The target is KaiB, a circadian clock protein, here from Betaproteobacteria. The site is a stretch of beta sheet with its neighbouring helices and loops, and the binder is a nanobody (VHH).

Target sequence: MGEHGKFKYRFLLYVTGRTPRSLRACANLRHICEQYLGGEGIAYELSLIDILEHPELAETAHILATPAMIRTAPPPVCRIIGDLSDAAKVLAALGILDSDLPSGPSHKENMP

Starting nanobody: EVQLVESGGGLVQAGGSLRLSCVASGITIAGSILAWYRQPPGNERDWVATIDPFGTVYADSVKGRFTVSRDNAKNTLYLQMNSLEPEDTATYYCWDFWYDIWGQGTLVTVSS

This is the structural model for those sequences.
């Protein structure tokens, strides 16, 4: 059965190899998720995809600048490119603003 | 050129099943981020499911009844729809995130 978790956010981080830029992107995204989501009890799932370790993604590598972070849930799917060093920009671009962070109940559905 | 073509729609009685296909050309779907959407007559397009390299996320309205799969050899995404209800009546579209392209859609009509 195709069962899925009860997460509010799902992120994929695409990188090409273990470069300093890739490692920074990974560390930055983990920090953002821990600080602004996990610390507030907001469920999330984060997966790292190194294109060099996934031959099936070779064609994707032709069209994708890496590092790239893709939010695949909630809809709509959105993308940000770079090493994710500016947390405020990442949060804004991904719709994870102070207005989306719980100061009260952590429960929300934002899509119209 | 990149193209998605849906097929398999038709008229089916409530409780029935259909399998929709989305054949991709010009891109390889292995490892891609793909989604099914549907547009009920006279309504907005609704998200149905998203598949990425790590799994599938479903809208609450279809969980347990619909299953997404992909056949990399045929470069085809499937939507298996079971226990169909009249409210599942819609034009179904597949969408590729990387190229931001949609298919032309396939109409599913569920009669009581």
């Amino acid at each position: 059965m195709g069962e899925h978790g009860k997460f509010k956010y799902r992120f994929l981080l695409y990188v090409t190899g273990r470069t300093p830029r890739s490692l920074r992107a990974c560390a930055n995204l983990r920090h953002i998720c821990e600080q602004y989501l996990g610390g507030e009890g907001i469920a999330y799932e984060l997966s790292l995809i190194d294109i060099l370790e996934h031959p099936e993604l070779a064609e994707t590598a032709h069209i994708l600048a890496t590092p790239a972070m893709i939010r695949t849930a909630p809809p709509p799917v959105c993308r940000i490119i770079g090493d994710l060093s500016d947390a405020a920009k990442v949060l804004a671009a991904l719709g994870i603003l102070d207005s989306d962070l719980p100061s009260g109940p952590s429960h929300k559905e934002n899509m119209p | 050129e990149v193209q998605l073509v849906e097929s398999g729609g038709g008229l089916v009685q409530a409780g029935g099943s259909l399998r929709l296909s989305c054949v991709a050309s010009g891109i390889t779907i292995a490892g891609s981020i793909l989604a099914w959407y549907r547009q009920p007559p006279g309504n907005e397009r609704d998200w149905v499911a998203t598949i990425d390299p790590f799994g599938t996320v479903y809208a609450d309205s279809v969980k347990g009844r619909f299953t997404v799969s992909r056949d990399n050899a045929k470069n085809t995404l499937y939507l298996q729809m079971n226990s169909l209800e009249p409210e599942d009546t819609a034009t179904y579209y597949c969408w590729d995130f990387w190229y931001d392209i949609w298919g032309q859609g396939t109409l599913v009509t569920v009669s009581s």

Every structure and binding outcome here is computed rather than measured. Numbering runs sequentially along each chain, not by an antibody scheme. Each variant is made from, and compared with, the working design, meaning the best nanobody so far.

We begin with D52N in CDR2, where the binder's Asp52 forms a salt bridge with target Arg10 and rests against Leu12. The substitution is predicted to be very harmful to binding. No reliable pose emerges, so new contacts cannot be read. Asparagine has nearly the same shape but no charge, which suggests that the charge matters.

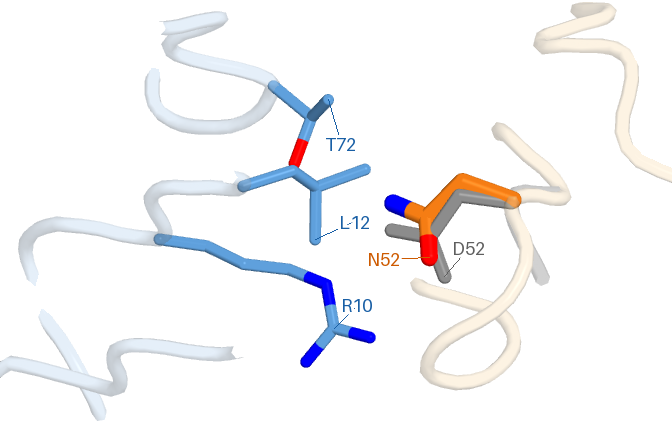
D52N overlaid on the earlier pose, with the old side chain gray, the new one orange, and target Arg10, Leu12 and Thr72 blue. The close-ups each come from a single predicted structure, whose polar contacts are dashed; a bond that most other predictions lack is treated as absent in the text.

I33Y replaces a CDR1 isoleucine that lies against target Ile70 and Thr72. Incorporating it is expected to reduce affinity sharply. The complex cannot be modelled with confidence, perhaps because the ring needs more room than the sheet allows.

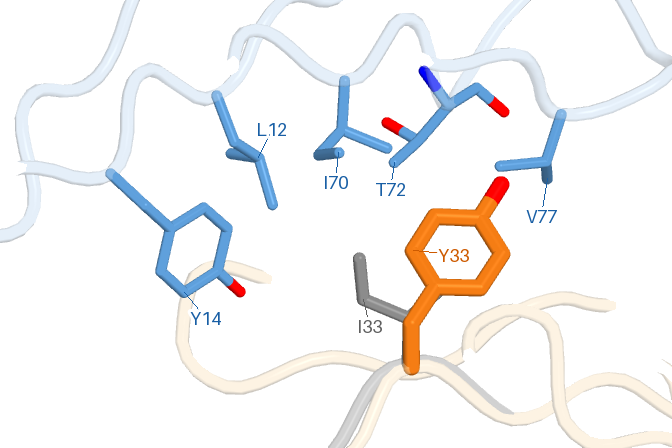
I33Y on the earlier pose, near target Ile70 and Thr72.

I33R changes the same position, together with F97Y in CDR3, where Phe97 touches target Ile70, Val77, Cys78 and Arg79. In this variant the binder's predicted hold is far weaker, and its placement is uncertain. Burying a long, charged arginine could be costly, but the pair alone cannot assign blame.

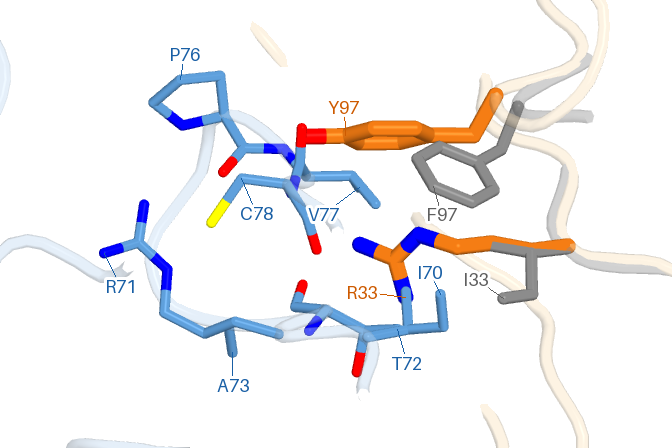
I33R and F97Y on the earlier pose, near target Ile70, Thr72 and Val77.

Next come I27K, at a CDR1 residue that grazes target Glu59, and D52Y, at the partner of target Arg10. For predicted binding, the pair is very harmful and leaves no dependable pose. Losing the aspartate could suffice, although the lysine may contribute.

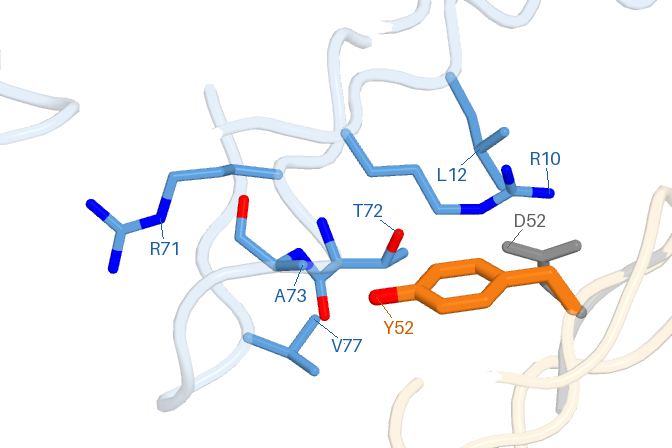
D52Y on the earlier pose, near target Arg10, Leu12 and Thr72.

D52W and F97L replace that same aspartate and the ring lying on target Ile70 and Val77. Together they are expected to cut affinity greatly. No convincing complex forms in the model. Lost charge, added bulk at 52 and a smaller surface at 97 are all possible causes.

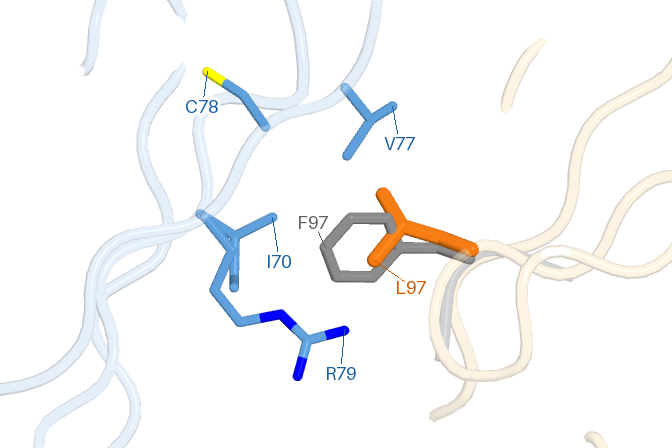
F97L on the earlier pose, near target Ile70, Val77 and Arg79.

I33F offers target Ile70 and Thr72 a purely hydrophobic ring in place of isoleucine. The modelled hold is much weaker, with no settled pose. Tyrosine, arginine and phenylalanine differ in polarity but are all larger than isoleucine, so crowding is the simplest shared explanation.

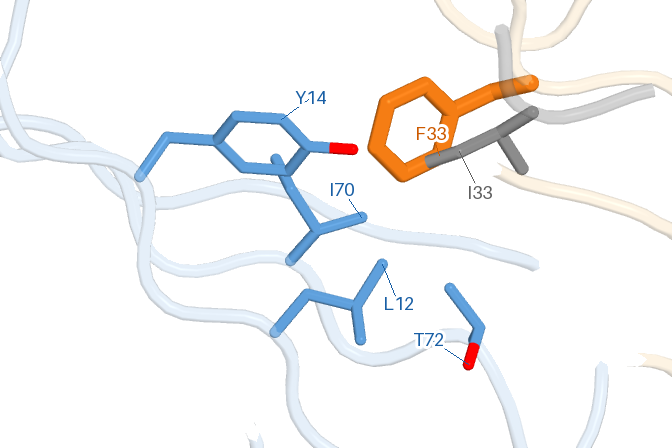
I33F on the earlier pose, near target Leu12, Tyr14, Ile70 and Thr72.

D52F replaces the aspartate facing target Arg10, while Y58H alters a CDR2 residue with no steady target contact. The computed effect on binding is severely harmful, and the pose is unresolved. Every replacement of Asp52 has fared alike, suggesting that this spot suits a small, acidic side chain.

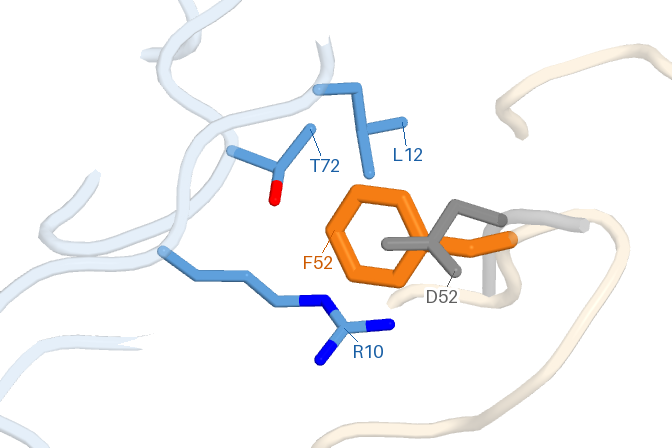
D52F on the earlier pose, near target Arg10, Leu12 and Thr72.

G31Y changes a CDR1 glycine that brushes target Tyr14, Glu56 and Leu57, and W95Y changes a CDR3 tryptophan resting on target Val77. Incorporating both is predicted to reduce affinity steeply. Without a trustworthy pose, we cannot tell crowding at 31 from lost packing at 95.

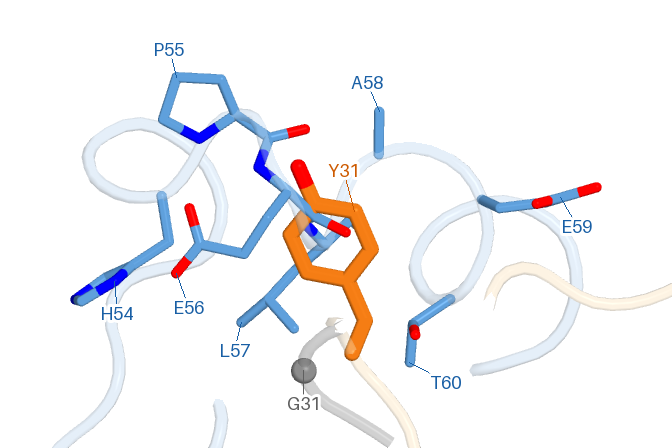
G31Y on the earlier pose, near target Glu56, Leu57 and Thr60.

P53F replaces a CDR2 proline in light contact with target Tyr14. The predicted hold is far weaker, and no clear binding mode appears. Proline restricts the backbone, so the loop may lose its shape, or the ring may simply not fit.

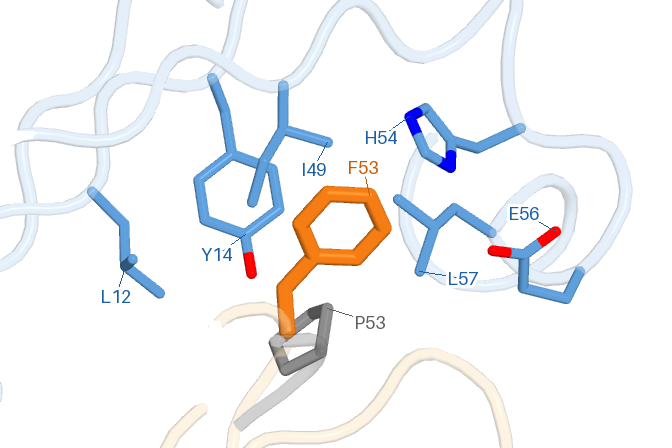
P53F on the earlier pose, near target Tyr14, Ile49 and Leu57.

V57S replaces a CDR2 valine that leans on target Phe7. For binding, it is predicted to be beneficial, and it enters the working design. Ser57 only skims target Arg10 and Ala73, and the binder's Phe97 loses contact with target Cys78. These contacts do not explain the gain, though a small polar group may sit more comfortably beside arginine.

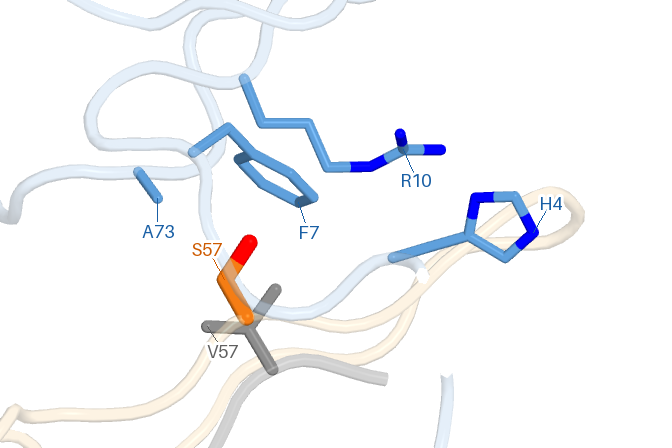
V57S with target Phe7, Arg10 and Ala73.

Now take F97Y alone, at the ring that contacts target Ile70, Val77 and Arg79. Incorporating it is expected to boost affinity, and it is carried forward. Tyr97 keeps target Ile70 and Val77 and meets Lys108 in place of Arg79, while the binder's Pro53 gains contact with target Leu57. Tyrosine probably preserves the packing while offering a hydroxyl to polar surroundings. This points to I33R as the problem in the earlier pair.

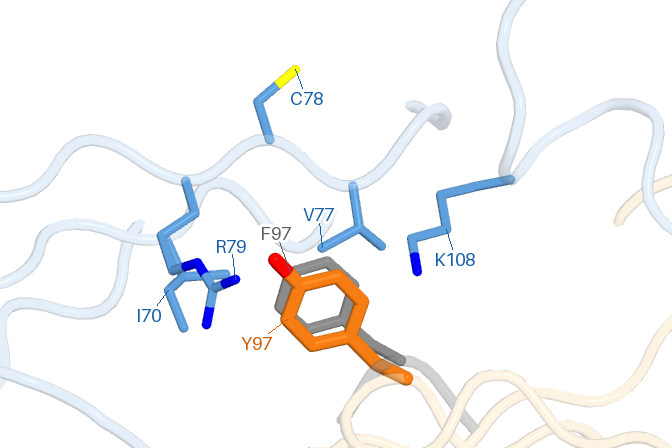
F97Y with target Ile70, Val77, Arg79 and Lys108.

F54V and G55F move a ring one step along CDR2. Beforehand, Phe54 lies against target Ile49, His54 and Leu57, and Gly55 just reaches target Arg10. In this variant the predicted hold is stronger, so both substitutions join the working design.

The pose shifts. Val54 sits on target Leu12, Ser47 and Ile49, and Phe55 spreads over target Arg10, Leu12, Glu45, Leu46 and Ser47. The binder's Ser57 and the backbone of its Thr56 gain hydrogen bonds to target Arg10, and its Pro53 meets target Ile49. In exchange, the binder's Gly31 loses a backbone hydrogen bond to target Thr60, and its Ile33 and Trp47 leave target Leu12 and Ala73, respectively. Broader coverage of the sheet probably outweighs these losses, but neither substitution can be credited alone.

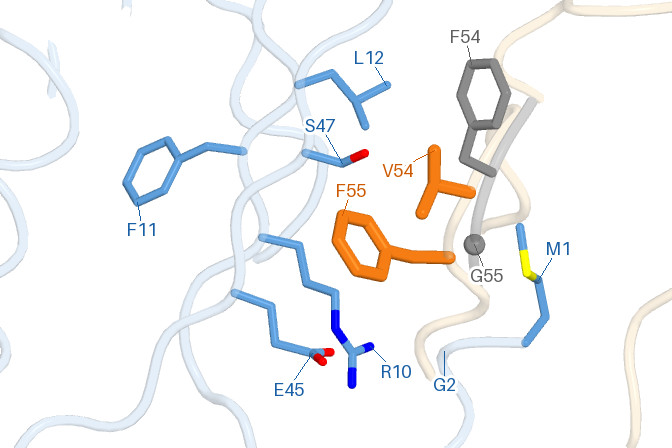
F54V and G55F with target Arg10, Leu12, Glu45 and Ser47.

F55L replaces that new ring on the target's strands, and Y58W enlarges a residue lacking steady contact. The pair is computed to be very harmful to binding and yields no credible pose. Leucine may cover too little of the sheet, though the tryptophan could also be responsible.

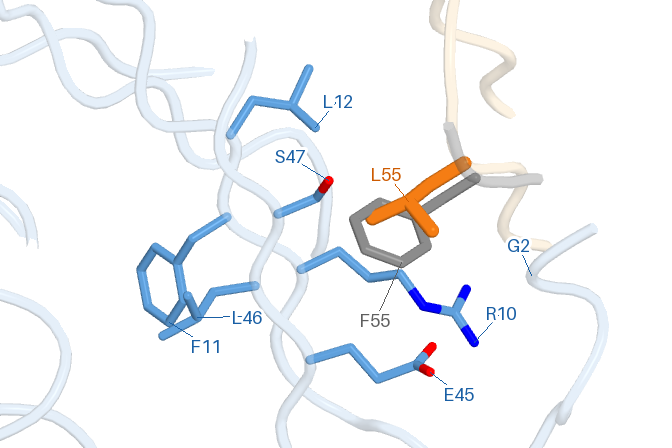
F55L on the earlier pose, near target Arg10, Leu12, Glu45 and Leu46.

Y99K places a positive charge in CDR3, where Tyr99 only grazes target Glu59. It is expected to leave affinity about the same and is not kept. Lys99 finds no steady partner, and the binder's Phe55 loses contact with target Leu46. A nearby opposite charge does not guarantee a salt bridge.

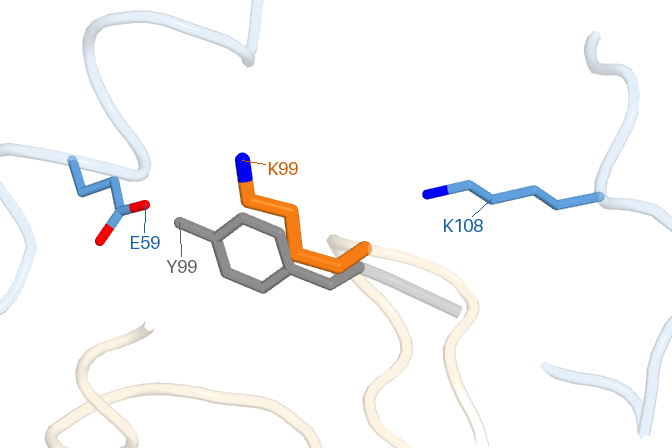
Y99K with target Glu59 and Lys108.

G31K gives a side chain to the glycine beside target Tyr14, Glu56 and Leu57. The modelled hold is far weaker, and the binder cannot be placed reliably. Both variants that enlarge this position fare badly, so it may need glycine's small size or backbone freedom.

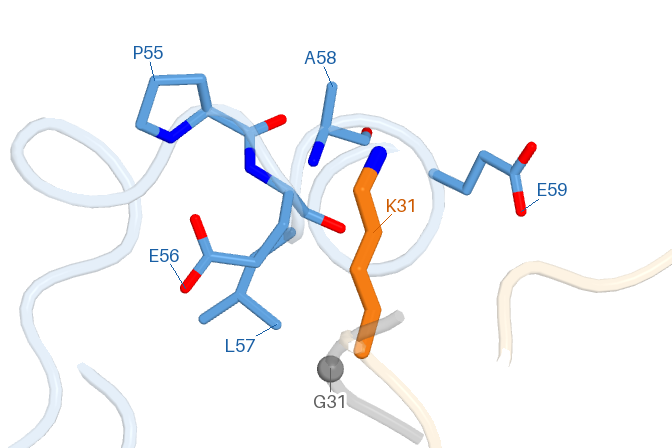
G31K on the earlier pose, near target Glu56, Leu57 and Glu59.

S57H replaces the serine that hydrogen-bonds to target Arg10. For binding, the prediction is that this is very harmful. His57 rests on target Ala73 without that bond, and the binder's Phe55 loses target Leu46. Since serine outperforms both valine and histidine, a small hydroxyl-bearing side chain seems to fit best.

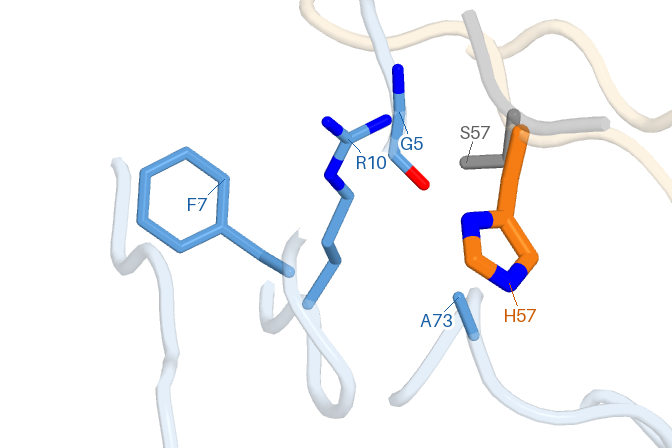
S57H with target Phe7, Arg10 and Ala73.

T28V and Y99F each remove a hydroxyl near target Glu59, which accepts a hydrogen bond from Thr28 in CDR1 and is lightly touched by the binder's Tyr99. Incorporating them is expected to reduce affinity, so neither is kept. Val28 merely brushes the glutamate, and Phe99 has no steady contact. The lost hydrogen bond is the likelier cause, since position 99 tolerates lysine, but it is not isolated.

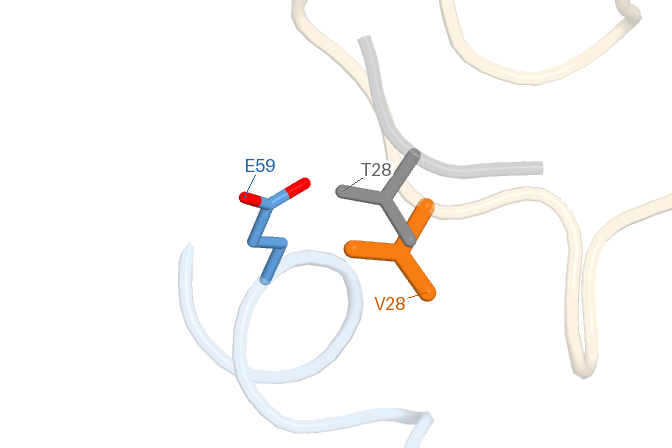
T28V with target Glu59.

The best design overall carries F54V, G55F, V57S and F97Y. It is predicted to bind far better than the starting nanobody, with a confidently modelled interface.

Final nanobody: EVQLVESGGGLVQAGGSLRLSCVASGITIAGSILAWYRQPPGNERDWVATIDPVFTSYADSVKGRFTVSRDNAKNTLYLQMNSLEPEDTATYYCWDYWYDIWGQGTLVTVSS

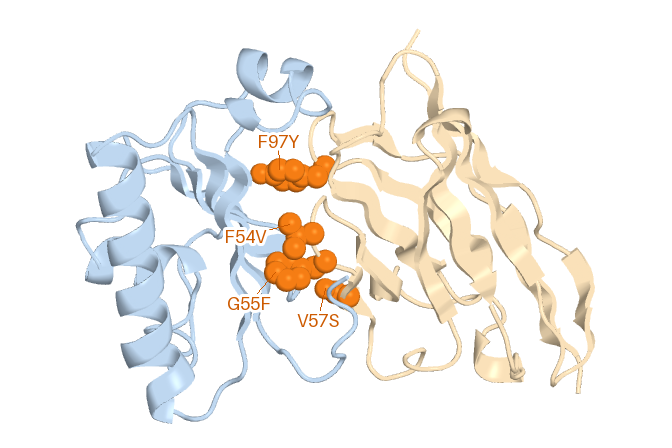
The final complex, with KaiB pale blue, the nanobody pale orange, and the side chains changed by F54V, G55F, V57S and F97Y as orange spheres.

What does KaiB want from a binder? The predictions favor a CDR2 that covers the strands around target Leu12 and Ser47, with a compact valine at 54 and an aromatic ring at 55. They also favor polar partners for target Arg10, supplied by the binder's Ser57 and Thr56 backbone. Aspartate is preferred at 52, although in the final model it hydrogen-bonds to target Thr72 instead of forming its original salt bridge.

Around target Ile70 and Val77, the favored binder packs with Ile33, Trp95 and Tyr97, the last also hydrogen-bonding to target Arg79 in the final model. Its Trp98 lies against target Tyr14, Thr60, Ile63, Leu64 and Ile70, and its framework Trp47 against target Pro75, though neither tryptophan is varied here. A hydroxyl at binder position 28 appears to suit target Glu59, while position 99 seems to contribute little. The predictions argue against adding bulk at binder positions 31, 33, 53 and 57, and against removing the charge at 52.